# Editing an antibody Fv against a CNTF receptor alpha-like protein

The starting design is an antibody Fv whose heavy and light chain loops rest mainly on the β-strands of its target, ciliary neurotrophic factor receptor subunit alpha-like from ray-finned fish (Actinopteri). Every structure and binding effect here is computed, and none is measured.

Target: MLCARVQYERMGSDVTMQCGALEADASVTWKVNGTDVRAQRVEKGPLLTLMEVDLSSNGLYSCFQNPNGERRDQINLRVGSE

Starting design: VH: QVQLQESGPGLVAPSQSLSITCTVSGFSLTDYRVNWVRQPPGKGLEWLGMIYTDGRTAYNSALKSRLSISKDNSKSQVFLKMNSLHTDDTARYYCARDETVLMAYWGQGTTVTVSS VL: DIVLTQSPASLSASVGETVTITCRASGNINGYLAWYQQKQGKSPQLLVYYASYRADGVPSRFSGSGSGTQYSLKINSLQPDDFGSYYCQHYDLPKTFGGGTKLEIK

In silico complex, binder last:
């Protein structure tokens, strides 16, 4: 079983997660562990941007390549005060 | 249609304070963050600071002690104040709205000359 | 604070040439780098974000690359409209700009 890679970010920062090494025009769908995310989010190509993250932004983010739904990446986002 | 327009004093004496107003239209300041950037004549861009939708601010570390950014959401105005002016503060001053996290919409800028 | 060093400070080139501008960061910026174009007398315009993603409407002859502390902007097949100044920007906080590269017609 492969562990998700970890991305560390500071509280209050704007965070970009990239779905693997996909081409910039790739279309993906992002899913977080079914929980509500308070940070405002924008999906663009293989990128997911979360604005002004806080502790509720922590979680396991998965991206699925459209249209067939293949999971291409998984990121454990960890937001900390420093 | 998103627009930003800066208005400033033009000429200011050294040691005085600078006040510039950014008037915005086509969007609400409760929804988008606004940055201030300056450019001395013939030189590069320098980020001054940013005001968040909720009124929190972040500043250029070197200028933080002299800068204050505020806004009035109901008037659609963002304000830049800089104290203790030097001739080196002569520049064109821009306000710029973020699209997501990047400055995608800019005003035309207003020139401020600091001279005795 | 992150300091960005752009090279070269100025560059002369002919229409049709390919040029590369570099931006070196004083520490790892994790791809949080944008490129802006500023034409004479105009406000800056966003070209590239997250190191390699073109903003909407930007021609494919502009391409960004890099990671860690080393980044570049490549402009293939220069057009007359491409001459002006180019700035890299680290857009995590506090935001900082590079010193700029002036691209002039030869």
């Amino acid at each position: 079983m492969l562990c998700a890679r970890v991305q560390y970010e500071r509280m209050g920062s704007d965070v970009t997660m990239q779905c693997g090494a996909l081409e910039a025009d790739a279309s993906v769908t992002w899913k977080v562990n079914g929980t509500d995310v308070r940070a405002q989010r924008v999906e663009k190509g293989p990128l997911l941007t979360l604005m002004e993250v806080d502790l509720s932004s922590n979680g396991l983010y998965s991206c699925f390549q459209n249209p067939n739904g293949e999971r291409r990446d998984q990121i454990n986002l960890r937001v900390g005060s420093e | 249609q998103v627009q930003l327009q800066e208005s400033g004093p033009g000429l200011v004496a050294p040691s005085q304070s600078l006040s510039i107003t950014c008037t915005v239209s086509g969007f609400s300041l409760t929804d988008y963050r606004v940055n201030w950037v300056r450019q001395p004549p013939g030189k590069g861009l320098e980020w001054l600071g940013m005001i968040y939708t909720d009124g929190r601010t972040a500043y250029n570390s070197a200028l933080k002690s002299r800068l204050s950014i505020s806004k009035d959401n109901s008037k659609s105005q963002v304000f830049l104040k800089m104290n203790s002016l030097h001739t080196d503060d002569t520049a064109r001053y821009y306000c710029a709205r973020d699209e997501t996290v990047l400055m995608a919409y800019w005003g035309q800028g207003t020139t401020v000359t600091v001279s005795s | 604070d992150i300091v960005l060093t752009q090279s070269p400070a100025s560059l002369s080139a002919s229409v049709g040439e390919t040029v590369t501008i570099t931006c070196r960061a004083s520490g790892n910026i994790n791809g949080y780098l944008a490129w802006y174009q500023q034409k004479q007398g105009k406000s800056p315009q966003l070209l590239v974000y997250y190191a390699s993603y073109r903003a909407d409407g930007v021609p494919s002859r502009f391409s960004g690359s890099g990671s860690g502390t080393q980044y570049s902007l490549k402009i293939n097949s220069l057009q007359p409209d491409d001459f002006g100044s180019y700035y890299c920007q680290h857009y995590d906080l506090p935001k900082t700009f590079g010193g700029g590269t002036k691209l002039e017609i030869k």

Binder residues carry H: or L: and are numbered sequentially along each chain, while target residues have no prefix.

Salt bridges join H:R33 to D14, H:R56 to E52, L:D56 to K44 and L:D92 to R10. In CDR-H3, H:T100 lies against V42, T49 and M51. L:Y32 hydrogen-bonds to E9 and the T16 backbone, while L:Y50 and L:Y53 meet the surface around Q18 and L47. Each candidate is compared with the reference, the best design so far.

## L:Y50V and L:Y53L

What is the verdict on L:Y50V with L:Y53L: help, hindrance or neither? A large hindrance, by prediction.

In the reference, these CDR-L2 tyrosines together cover T16, Q18, A24, P46 and L47. The candidate cannot be placed reliably on the target. Smaller aliphatic side chains may cover this patch less well than flat rings.

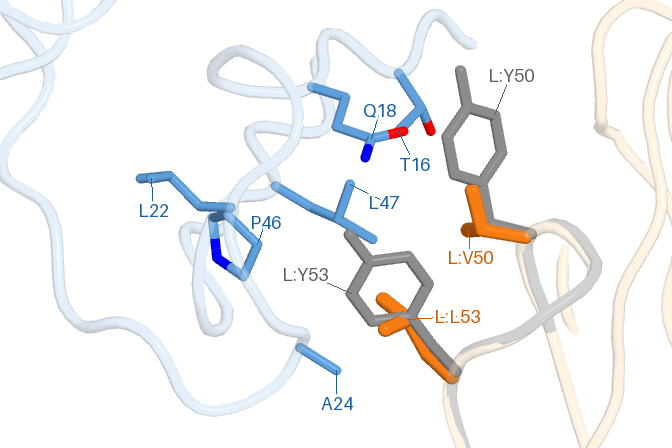
L:Y50V and L:Y53L overlaid on the reference pose near Q18, P46 and L47, with old side chains gray, new ones orange and target residues blue. Dashes in these pictures mark polar contacts in a single prediction; only those that persist from model to model count as bonds in the text.

## L:Y50H and L:D56E

Is L:Y50H with L:D56E an upgrade? No, a predicted downgrade.

Histidine keeps T16 and L47 but loses Q18. Elsewhere in CDR-L2, glutamate retains the negative charge yet loses the K44 salt bridge, suggesting that length matters too. Either edit could be responsible.

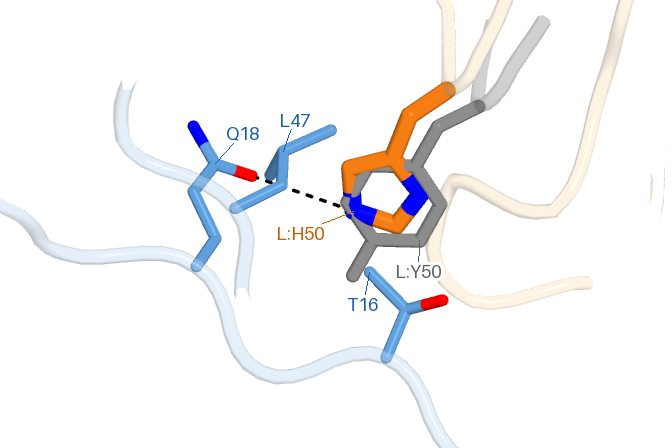
L:Y50H beside T16, Q18 and L47.

## L:Y50F and L:Y53R

Do L:Y50F and L:Y53R affect binding? They seem to: predicted binding weakens.

Phenylalanine still meets T16 and L47, and arginine still lies along A24, P46 and L47. Both lose Q18, including the hydrogen bond from L:Y53. A flexible, charged side chain may also suit this largely nonpolar patch poorly.

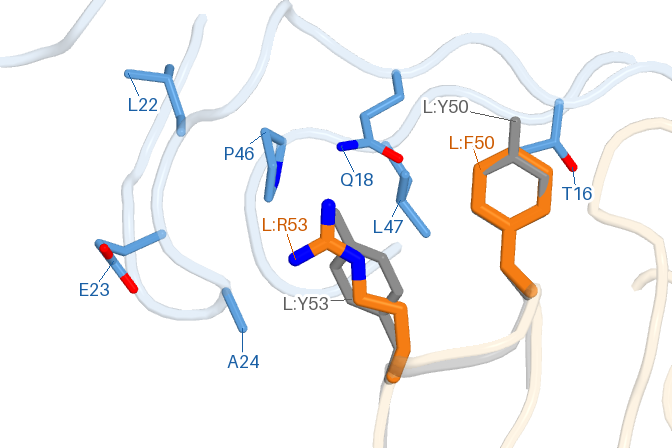
L:Y50F and L:Y53R near T16, Q18, P46 and L47.

## H:R33H and L:Y32S

With H:R33H and L:Y32S swapped in, does the binder hold on differently? Yes, it is predicted to hold far less well.

No dependable pose emerges. Histidine in CDR-H1 is shorter and mostly neutral, a poor substitute for the arginine paired with D14. Serine in CDR-L1 probably cannot span E9 and T16 as tyrosine does.

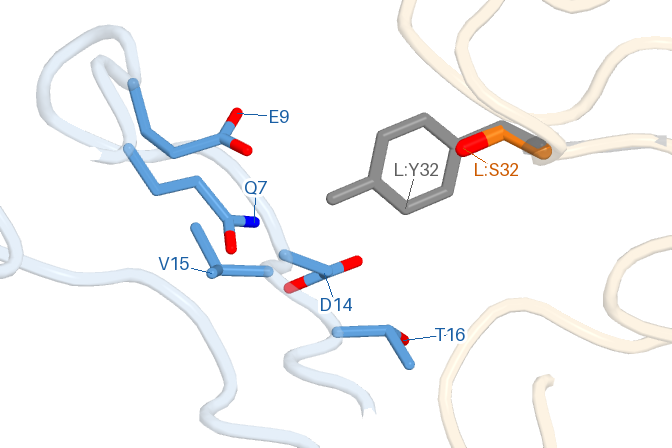
L:Y32S overlaid on the reference pose near E9 and T16.

## H:V101T and L:Y53F

Do H:V101T and L:Y53F help, hinder or neither? They are predicted to help, and become the reference.

In CDR-H3, threonine keeps valine's contact with D14, placing a hydroxyl on a similarly shaped side chain near that acid. Phenylalanine gives up the Q18 hydrogen bond but still covers Q18, A24, P46 and L47, so the ring may matter more than its hydroxyl. The pair gains even though H:T100 loses T49 and H:D98 comes near the like-charged D14.

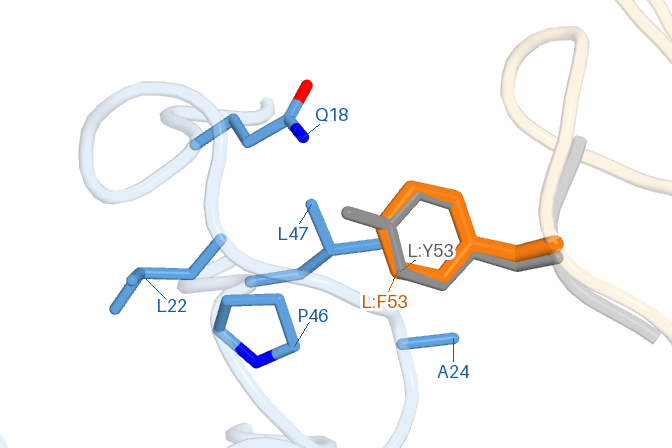
L:Y53F beside Q18, A24, P46 and L47.

## H:R56T and L:Y50L

Does H:R56T with L:Y50L count as an upgrade? No, the computed result is a steep downgrade.

The candidate has no trustworthy placement. Threonine in CDR-H2 cannot form arginine's salt bridge with E52, and leucine replaces the ring lying against T16 and L47. Either loss could unsettle the interface.

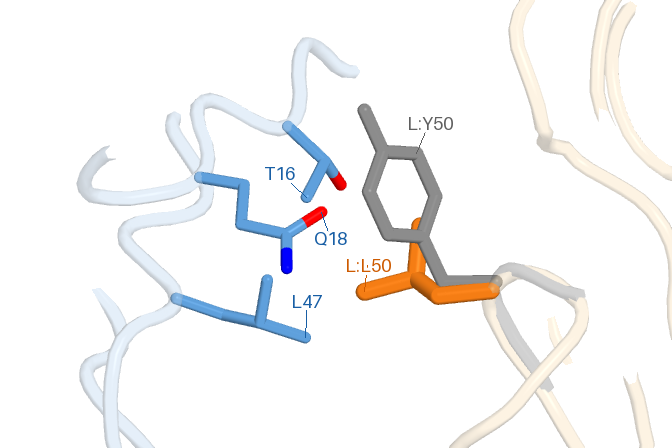
L:Y50L overlaid on the reference pose near T16, Q18 and L47.

## H:T53P, L:D92S and L:L93V

Can you tell whether H:T53P, L:D92S and L:L93V affect binding? They appear to: modelled binding improves, and all three carry forward.

In the current reference, L:D92 in CDR-L3 only grazes S13, while its neighbour L:L93 and H:T53 in CDR-H2 make no lasting contact. Nor does any replacement. Elsewhere, H:T100 regains T49, H:T101 reaches M51 and H:D98 is no longer close to D14, though framework residue L:Y49 leaves K44. The benefit may be indirect, through loop shape or one less acid.

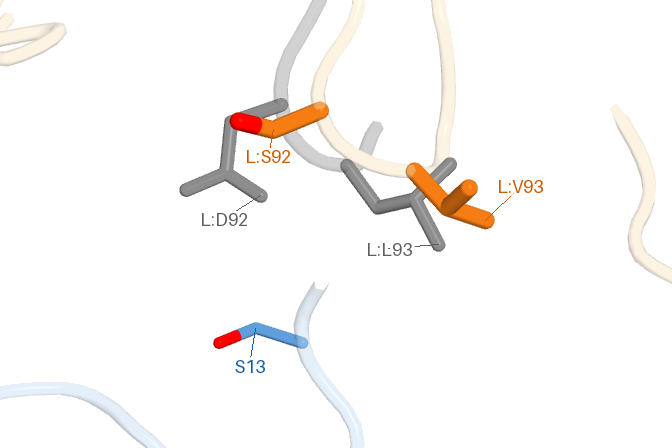
L:D92S and L:L93V near S13.

## H:Y52D and H:T101H

If we swap in H:Y52D and H:T101H, does the hold change? Yes, it loosens greatly in the prediction.

The complex has no reliable arrangement. Aspartate replaces a CDR-H2 ring resting against E52, inviting repulsion. Histidine may be too bulky where threonine fits by D14 and M51.

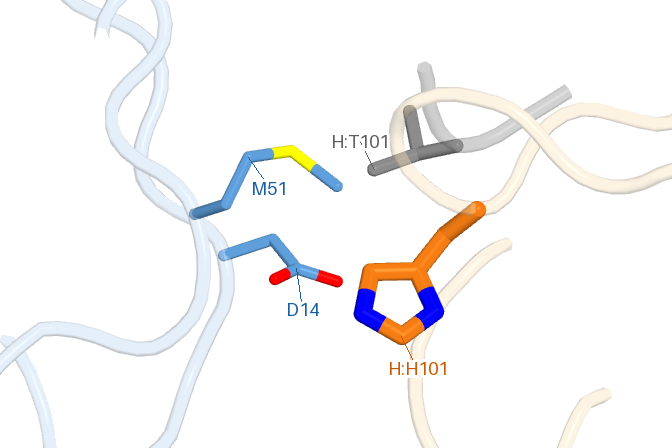
H:T101H overlaid on the reference pose near D14 and M51.

## H:D98N and L:F53Y

How do H:D98N and L:F53Y rate: help, hindrance or neither? A major predicted hindrance.

The pose becomes uncertain, and the contacts do not explain why. H:D98 has no stable target contact, and tyrosine already occupied the Q18 and L47 patch in the starting design. H:D98 might support the shape of CDR-H3, but its edit is not tested alone.

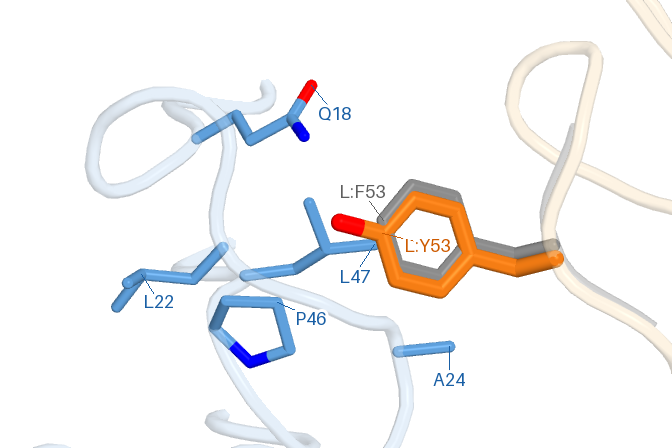
L:F53Y overlaid on the reference pose near Q18, P46 and L47.

## L:Y32D and L:D56V

Are L:Y32D and L:D56V an upgrade? No, they are modelled as a severe downgrade.

No convincing pose is found. Aspartate puts a short acid where tyrosine bonds to E9 and the T16 backbone, probably repelling E9. Valine has no charge to pair with K44.

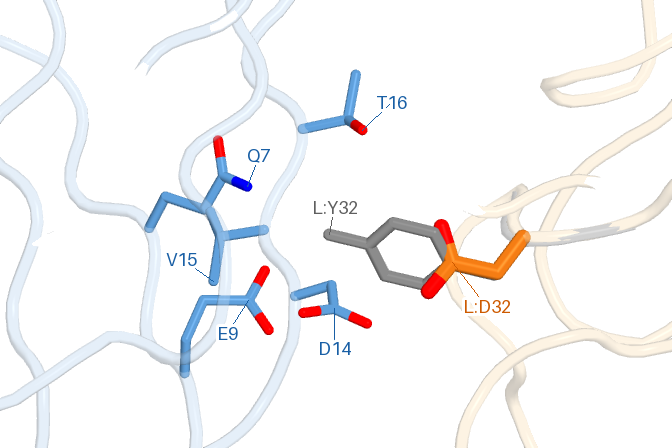
L:Y32D overlaid on the reference pose near E9 and T16.

## L:Y32R and L:F53E

Do L:Y32R and L:F53E make a difference to binding? It seems so: expected binding falls sharply.

The binder's position is unresolved. Arginine could in principle pair with E9, but may not reproduce tyrosine's fit against T16. Glutamate brings charge to the nonpolar A24, P46 and L47 patch.

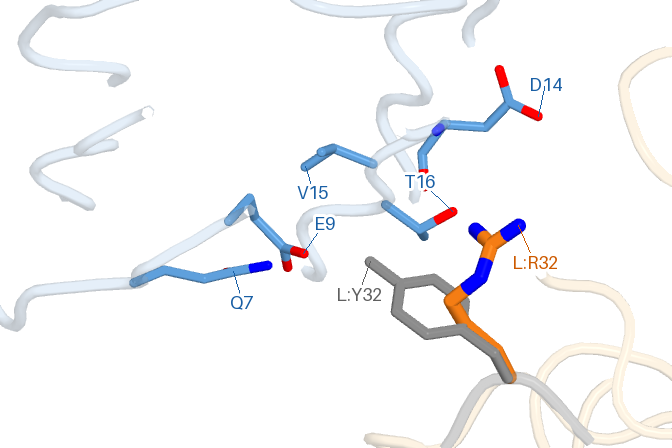
L:Y32R overlaid on the reference pose near E9 and T16.

## H:D31S and L:G31K

With H:D31S and L:G31K in place, does the binder grip differently? Yes, it is predicted to grip better, making this the reference.

Position 31 in CDR-H1 makes no persistent contact before or after. In CDR-L1, lysine brushes Q18 where glycine touched nothing, and neighbouring L:Y32 now also leans against E9. Both edits make the binder more positive, which may suit a site containing E9, D14 and E52.

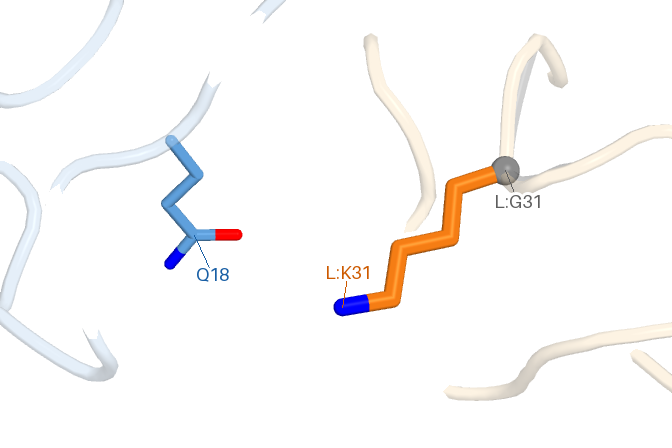
L:G31K beside Q18.

## H:T100I and L:Y32Q

What is the verdict on H:T100I with L:Y32Q? A large hindrance to predicted binding.

Glutamine keeps both of tyrosine's hydrogen bonds but loses its packing against E9 and T16. Isoleucine keeps V42 and T49 but loses M51. Although L:N30 gains contacts with Q7, Y8 and E9, the salt bridges from L:D56 to K44 and from H:R33 to its second partner, E52, disappear. Preserving hydrogen bonds seems insufficient when the surrounding fit shifts.

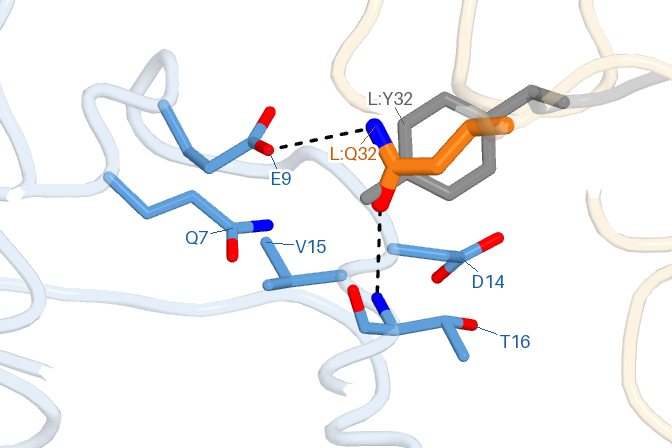
L:Y32Q near Q7, E9 and T16.

## H:R33N, L:Y32Q and L:Y50N

Is the trio H:R33N, L:Y32Q and L:Y50N an upgrade? No, a large predicted downgrade.

The model offers no secure pose. Neutral amides replace the arginine bridging D14 and E52 and the two rings covering E9, T16 and L47. They can hydrogen-bond, but supply neither charge nor a broad surface.

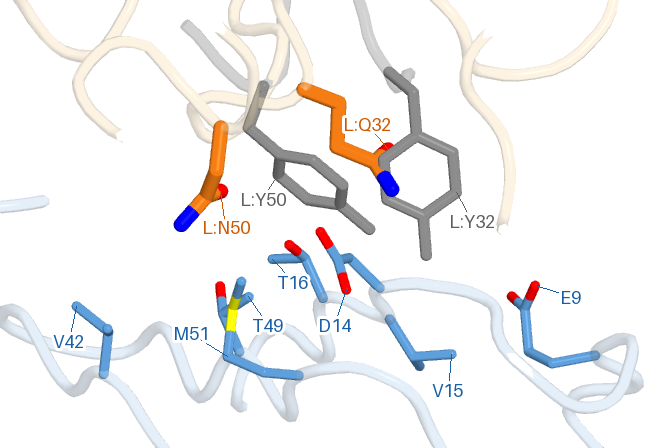
L:Y32Q and L:Y50N with E9, D14 and T16 among the target residues drawn.

## H:T100E and L:D56I

Can you tell whether H:T100E and L:D56I alter binding? They appear to: computed binding is much weaker.

Threonine sits against V42, T49 and M51, whereas glutamate only skims R41, T49 and M51, perhaps being too long and charged for this spot. Isoleucine touches K44 but cannot form the salt bridge. L:Y49 gains L47, while H:R33 loses E52 and L:Y32 loses its packing against E9.

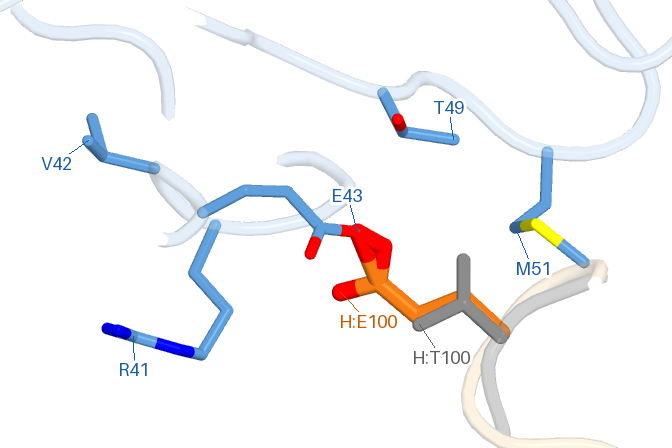
H:T100E near R41, V42, T49 and M51.

## The resulting design

The best design carries H:D31S, H:T53P, H:V101T, L:G31K, L:Y53F, L:D92S and L:L93V. It is predicted to bind far better than the start, with a confidently modelled interface.

Final design: VH: QVQLQESGPGLVAPSQSLSITCTVSGFSLTSYRVNWVRQPPGKGLEWLGMIYPDGRTAYNSALKSRLSISKDNSKSQVFLKMNSLHTDDTARYYCARDETTLMAYWGQGTTVTVSS VL: DIVLTQSPASLSASVGETVTITCRASGNINKYLAWYQQKQGKSPQLLVYYASFRADGVPSRFSGSGSGTQYSLKINSLQPDDFGSYYCQHYSVPKTFGGGTKLEIK

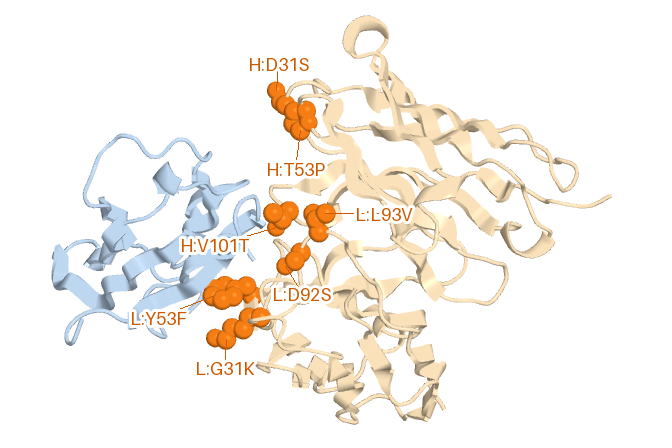
The whole final complex, with the target pale blue, the binder pale orange and side chains that differ from the start as orange spheres.

## What this target wants

Edits always came in groups, so preferences at single positions are inferences. The predictions favor aromatic rings on the light chain: L:Y32 against E9 and T16, L:Y50 against T16 and L47, and L:F53 across Q18, A24, P46 and L47. They favor compact threonines at H:100 and H:101, meeting V42, T49, M51 and D14.

They also favor matched charges, with H:R33 facing D14 and E52, H:R56 joining H:Y52 at E52, and the short acid L:D56 facing K44. Gains come with conservative edits at the interface and a less acidic rim.

The predictions argue against replacing the rings with small or charged side chains, placing acids beside E9 or E52, enlarging the CDR-H3 threonines or removing these salt bridges. They also suggest caution at H:D98, even though it makes no stable target contact.